Reading the interface between a helical minibinder and a DUF1795 protein

The starting design is an 83-residue minibinder with four helices. It lies across strands, helices and loops of its target, a DUF1795 domain-containing protein from Nitrososphaeria.

Target sequence: MNASYLSYRKIMDDILFKRFYSKNMGISFFYDASLLPDDDSSSNDTNYSLNLRNKDLQFNLIKLSTEANVGLRIFGLEKGLKSSLGEIEILIEEVRTQNYEINGNKTAYTTSIYPSESGNIKIKRFLVSHDGQGYLLAFQNKVEQFESEESRGTFDTILDTFKFLK

Starting design: MDEDEARRELRRAAEEFVKRLKEEGLDAEEALKAVQEFIRKLYKRFRGKINIQDLMFVIDKLFFNNFSDEEYEEFYKILDKEE

Computed backbone of the complex, before any changes:
């Protein structure tokens, strides 16, 4: 393999993936270059949140401003949403509030299906606790696309490269 | 209005709501009621104009980014009584 081919491969890799790096959030990860940030995602949070999206696939990141009991918060969210939006039939597919970790960090998660006028949406939320700080990672797509190779590959790229800077 | 404009309006409304909520010094029950009413209004105002994912992102920020664990415990107790 000559030097031109290796240089071409590096350029293609740089085109296919982008790096998110935030000293303020204390995290970094790589993500599929087809995901674009929403211009308004950083409004009042001063780099506490991020939205990355293409077509129907979305990733949301929120750094909480307080300590987080991840099990309490993930369960409380689902309960509060069902109470507030009773006319929407939210289907809770899975809830895990304890005995789960991502890279040694206490994590709770939930998977729910939300009906909408444009089709049903699946949202999987991970609430990760690191050094007393909570981080919400939310992965969303249409139900019929959520388990597709494209969606799983996109979500796994973020999860597999997600790291805390300190 | 187009979808991008609706998303900006949604975010601005949520930011303003949080600001007022913090200024009013409500107890947990009053705060939960205010949040629930606001969520219902958001849904009615923006249904069919914004996809559900964008609405849920704003609601997630509302719930996760603006309340302490202690406030969440009180919300959970209130919600359990109502069931």
């Amino acid at each position: 393999m000559n030097a031109s081919y290796l240089s071409y491969r590096k350029i293609m890799d740089d085109i296919l993936f982008k790096r998110f790096y935030s000293k303020n959030m204390g995290i970094s990860f790589f993500y599929d270059a087809s995901l674009l940030p929403d211009d308004d995602s950083s409004s009042n949070d001063t780099n506490y949140s991020l939205n990355l999206r293409n077509k129907d696939l979305q990733f949301n990141l929120i750094k909480l401003s307080t300590e987080a009991n991840v099990g309490l918060r993930i369960f409380g969210l689902e309960k509060g949403l069902k109470s507030s939006l009773g006319e929407i039939e939210i289907l809770i597919e899975e809830v895990r509030t304890q005995n789960y970790e991502i890279n040694g960090n206490k994590t709770a998660y939930t998977t729910s299906i939300y009906p909408s006028e444009s089709g049903n949406i699946k949202i999987k939320r991970f609430l990760v606790s690191h050094d007393g700080q909570g981080y919400l990672l939310a992965f969303q797509n249409k139900v019929e696309q959520f388990e597709s190779e494209e969606s799983r590959g996109t979500f796994d790229t973020i999860l597999d490269t997600f790291k805390f800077l300190k | 209005m187009d979808e991008d404009e609706a998303r900006r309006e949604l975010r601005r409304a949520a930011e303003e709501f949080v600001k007022r909520l913090k200024e009013e010094g409500l107890d947990a029950e009053e705060a939960l009621k205010a949040v629930q009413e606001f969520i219902r209004k958001l849904y009615k105002r923006f249904r069919g104009k914004i996809n559900i994912q964008d609405l849920m992102f704003v609601i997630d920020k509302l719930f996760f980014n603006n309340f302490s664990d202690e406030e969440y415990e009180e919300f959970y107790k209130i919600l359990d009584k109502e069931e």

The binder's third helix rests on the target's strands, reaching from I121 across to I62 and L127. Its fourth helix runs along the target's helical stretch from L72 to K79, its second meets the target's S83 to I88, and its first faces an acidic target loop around D38. All structures and outcomes here are computed predictions of the interface, not measurements. Each candidate is compared with the parent, the best design up to that point, and substitutions always refer to the binder.

We begin with D60G in the third helix, where the aspartate forms a salt bridge with the target's R125 and lies against its L136. The candidate is predicted to bind more weakly. Glycine gives up both interactions and only grazes the target's L77. The missing charge pair is a likely cause, and glycine also tends to destabilize helices.

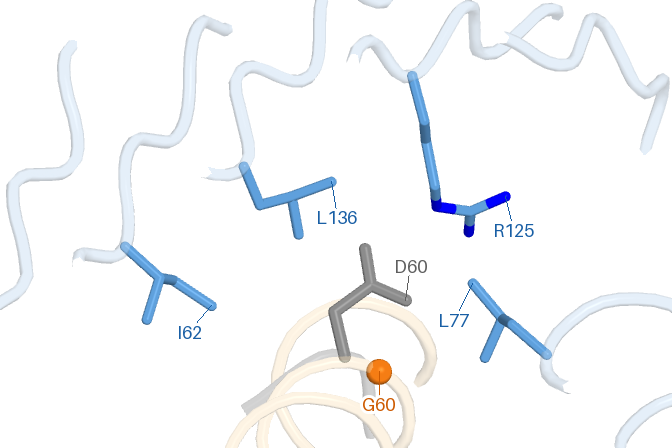
Binder substitution D60G near the target's L77, R125 and L136, with the old side chain in gray, the new one in orange and target residues in blue. The close-ups each come from a single predicted structure, whose polar contacts are dashed; only those that persist from model to model count as bonds in the text.

The next candidate combines Q36K and I52M. In the second helix, Q36 hydrogen-bonds to the target's S83 and touches S84; in the third, I52 sits against the target's S116 and I121. The pair ranks higher and becomes the parent. Lysine keeps the hydrogen bond and adds packing on S83, while the flexible methionine also reaches the target's Y114. Either could account for the gain.

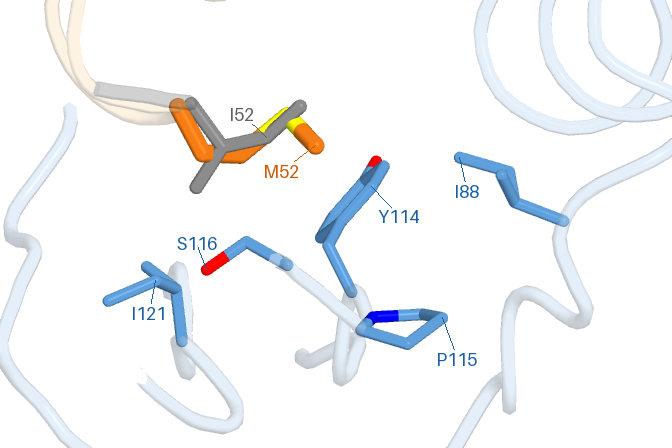
I52M beside the target's Y114, S116 and I121.

R11Y replaces a first-helix arginine that pairs with the target's D38. The ranking is essentially unchanged, so the parent stays. Tyrosine hydrogen-bonds to D38 and leans on the target's D40, which may make up for the lost salt bridge.

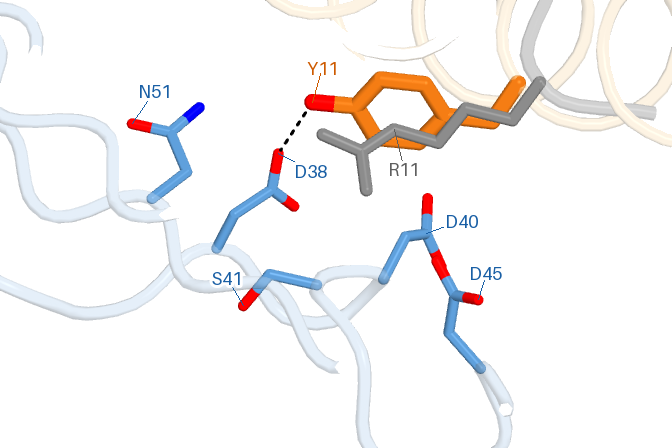
R11Y near the target's D38 and D40.

D4E and M56V come together. The binder's D4 lies near the like-charged target residue D39, and its M56 rests on the target's Y114 and I123. Predicted binding is about the same, and neither is kept. Glutamate preserves the charge, and valine still reaches both hydrophobic partners, so the chemistry changes little.

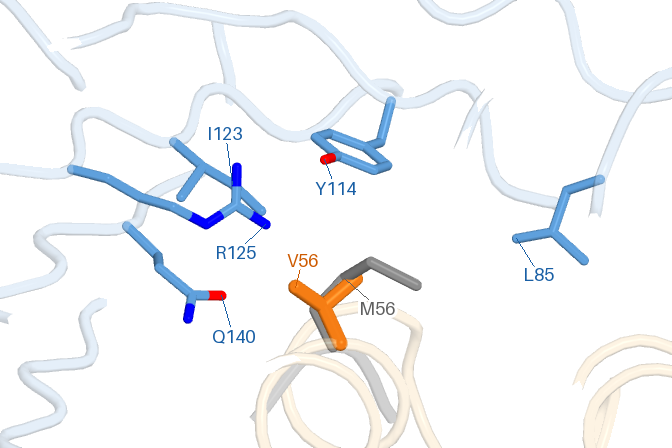
M56V with the target's Y114 and I123.

Y76L alters a fourth-helix tyrosine lying against the target's F75 and K79. This candidate is predicted to bind more tightly and is carried forward. Leucine keeps those partners and adds the target's G76, while the binder's D69 now touches the target's L72. A glycine leaves room on a helix surface, and the smaller leucine probably lets the two helices fit more snugly.

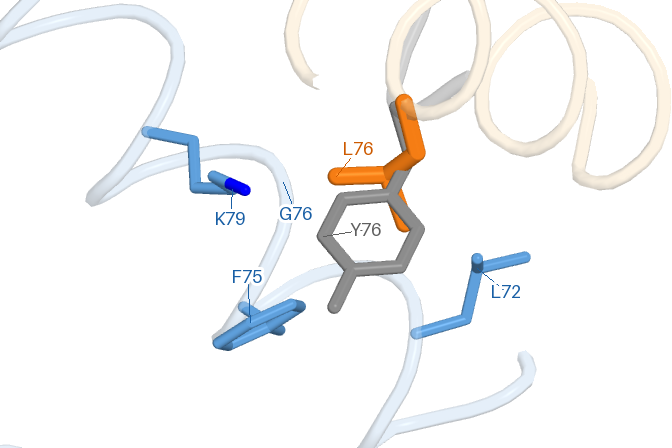
Y76L against the target's F75, G76 and K79.

Now consider D54E with E82L. The binder's D54 makes a salt bridge to the target's R53 and a hydrogen bond to Q58, and its E82 hydrogen-bonds to the target's S83. By the model, this candidate is less likely to bind. The longer glutamate loses both partners and sits near the target's negative D38, while leucine finds no lasting contact. Exchanging attraction for repulsion is a plausible cause, though the two substitutions are not separated.

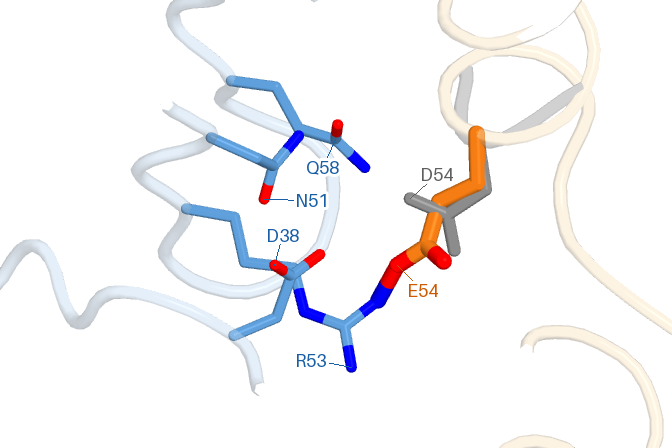
D54E among the target's D38, R53 and Q58.

I39K changes a second-helix isoleucine that covers the target's S84 and L85. It ranks lower. Lysine loses L85, and the neighboring binder residue R40 loses its hydrogen bonds to the target's backbone at S83 and S84. Despite new contacts elsewhere, a charged side chain seems a poor match for this hydrophobic spot.

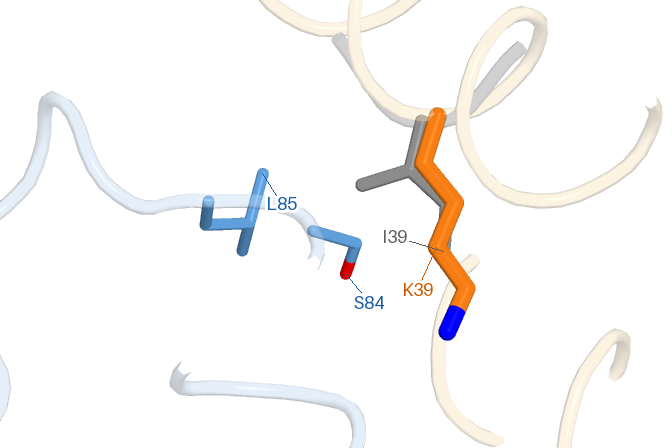
I39K next to the target's S84 and L85.

R47K shortens a loop arginine that forms a salt bridge with the target's E117. The model sees no real difference, and arginine stays. Lysine only brushes E117, suggesting that this charge pair contributes little.

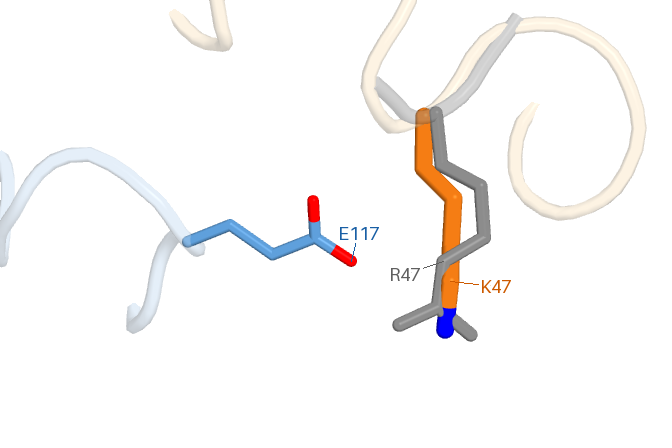
R47K near the target's E117.

D69H acts on the fourth helix. The aspartate pairs with the target's R73, hydrogen-bonds to the backbone of its N69, and touches its A68 and L72. Weaker binding is predicted. Histidine still lies against N69 and L72 but makes neither polar interaction, so packing alone appears insufficient here.

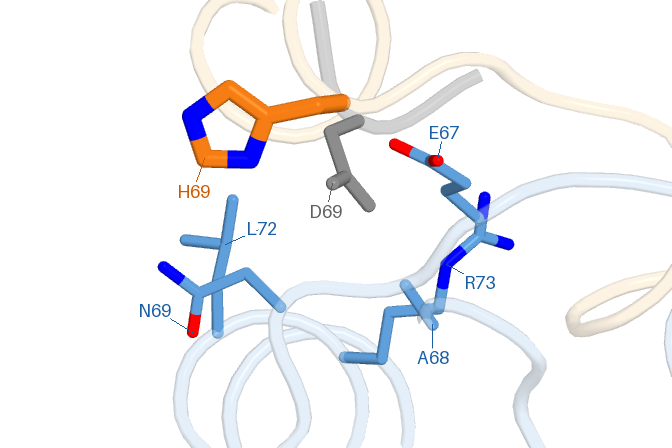
D69H beside the target's N69, L72 and R73.

R8L is tested with K61T. The binder's R8 rests on the target's D40, while its K61 hydrogen-bonds to the target's S49 and touches I62. Together they rank lower. Both shorter side chains are left with only glancing contact, and the binder's F57 no longer touches S49. Lost reach may explain the result, but we cannot assign it to either position.

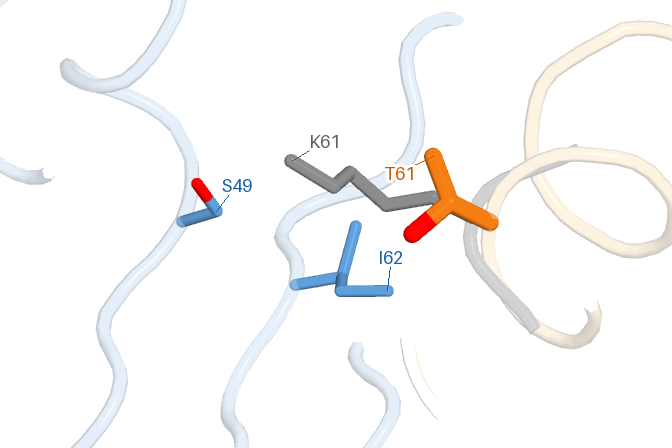
K61T near the target's S49 and I62.

D4N removes the first-helix negative charge close to the target's D39. The candidate ranks level with the parent and is not adopted. Asparagine has no stable partner on the target, and any repulsion it relieves was probably small.

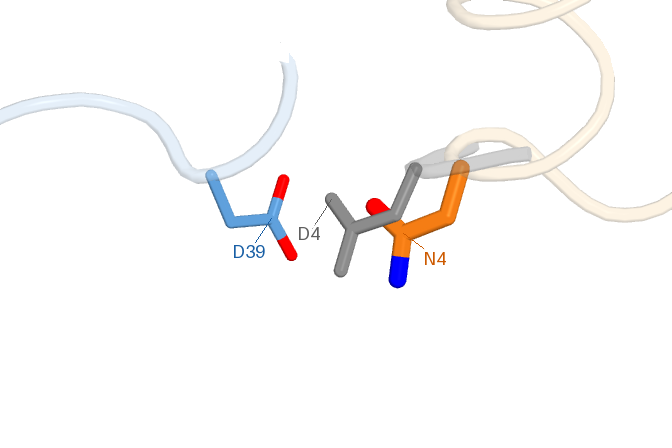
D4N near the target's D39.

E82R reverses the charge of the glutamate that hydrogen-bonds to the target's S83. Predicted binding holds steady, and the parent is retained. Arginine makes no persistent contact, so that hydrogen bond looks dispensable. This points toward D54E as the cause of the earlier pair's decline, without proving it.

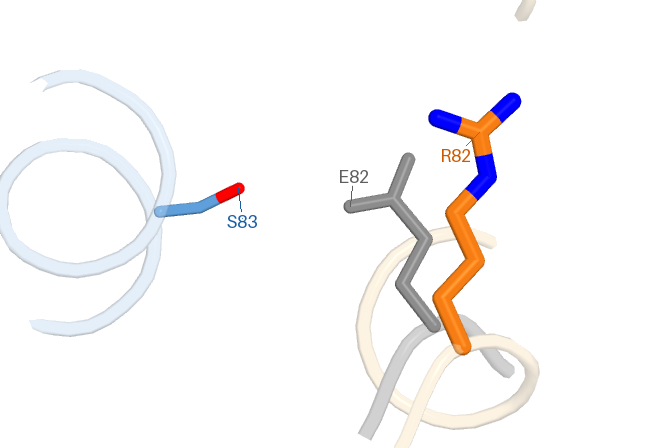
E82R beside the target's S83.

D60Y returns to the aspartate that meets the target's R125 and L136. This candidate is predicted to bind far more weakly. Tyrosine actually touches more of the target, adding I62 and L77, and it hydrogen-bonds to R125. Like glycine, however, it cannot form the salt bridge. Its bulk may also crowd the site, since contacts shift at the binder's M52 and Q53. More contact need not mean a better fit.

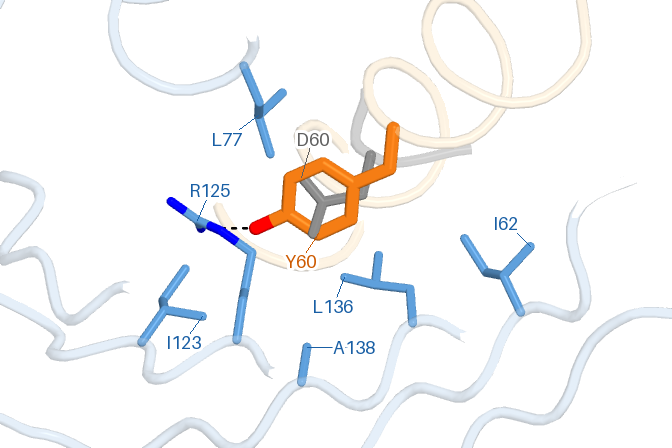
D60Y among the target's I62, L77, R125 and L136.

D69K puts a positive charge in place of the aspartate that engages the target's R73 and N69 backbone. The model makes it less likely to bind. Lysine merely skims the target's N69, L72 and R73. As with histidine, the salt bridge and hydrogen bond are gone, which supports a preference for a negative group here.

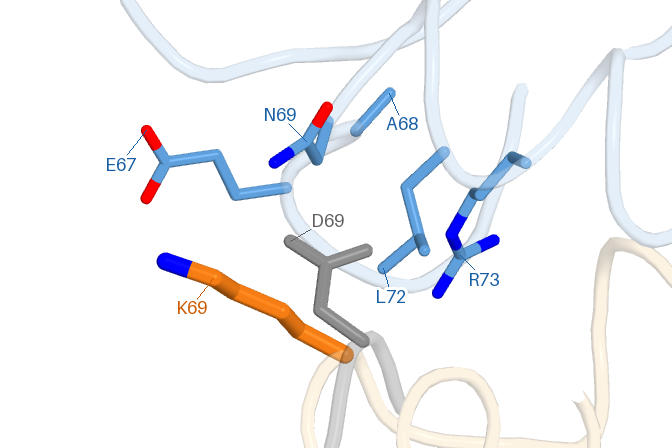
D69K near the target's N69, L72 and R73.

F57W enlarges a third-helix ring lying on the target's strand residues S49, N51, N60 and I62. It ranks higher and becomes the parent. Tryptophan has the same partners, so their identity does not explain the gain. Its broader ring may cover this surface more fully, and the binder's M52 also regains contact with the target's Y114.

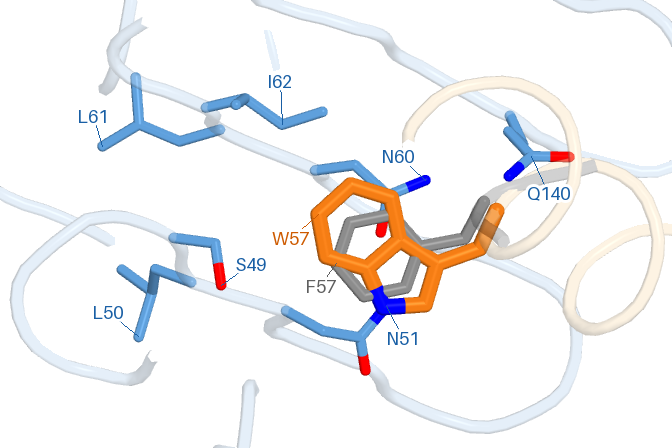
F57W over the target's S49, N51, N60 and I62.

R47K is tried on this new parent, where the arginine still pairs with the target's E117. Again the ranking hardly moves, and the substitution is dropped. Lysine has no steady target contact, consistent with a salt bridge of little consequence.

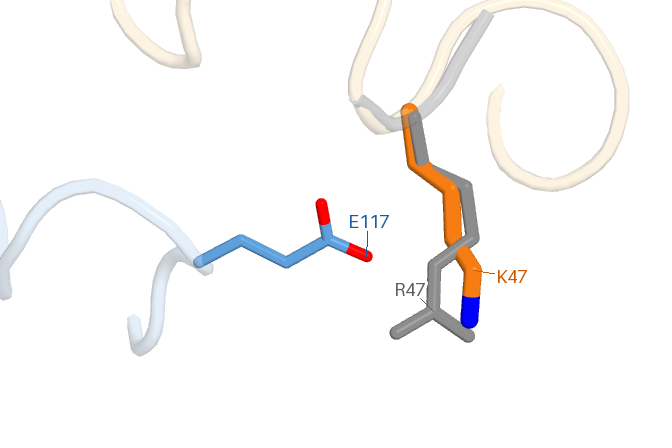
R47K and the target's E117.

The best design carries Q36K, I52M, F57W and Y76L. It ranks far higher than the starting design, and its interface is predicted with confidence.

Final design: MDEDEARRELRRAAEEFVKRLKEEGLDAEEALKAVKEFIRKLYKRFRGKINMQDLMWVIDKLFFNNFSDEEYEEFLKILDKEE

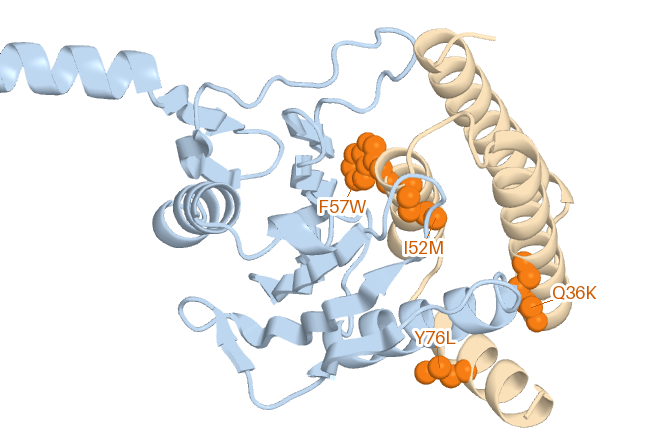
The final complex, with the target in pale blue, the binder in pale orange and side chains that differ from the start as orange spheres.

What does this target want from a binder? The predictions favor aspartates at binder positions 60 and 69, facing the target's R125 and R73, and probably at 54, facing its R53. They favor hydrophobic side chains sized to their sites: tryptophan at binder position 57 over the strands, leucine at 76 against the target's helix, and isoleucine at 39 on the target's L85. Binder residues K36 and M52 are supported only as a pair, as is keeping R8 and K61. The binder's F63, F64 and Y72 also pack into the interface, but their importance is untested. Binder positions 4, 11, 47, 56 and 82 tolerate some change. The predictions argue against removing the negative charges that meet the target's arginines, placing a bulky ring at binder position 60, or putting lysine on the hydrophobic contact at 39.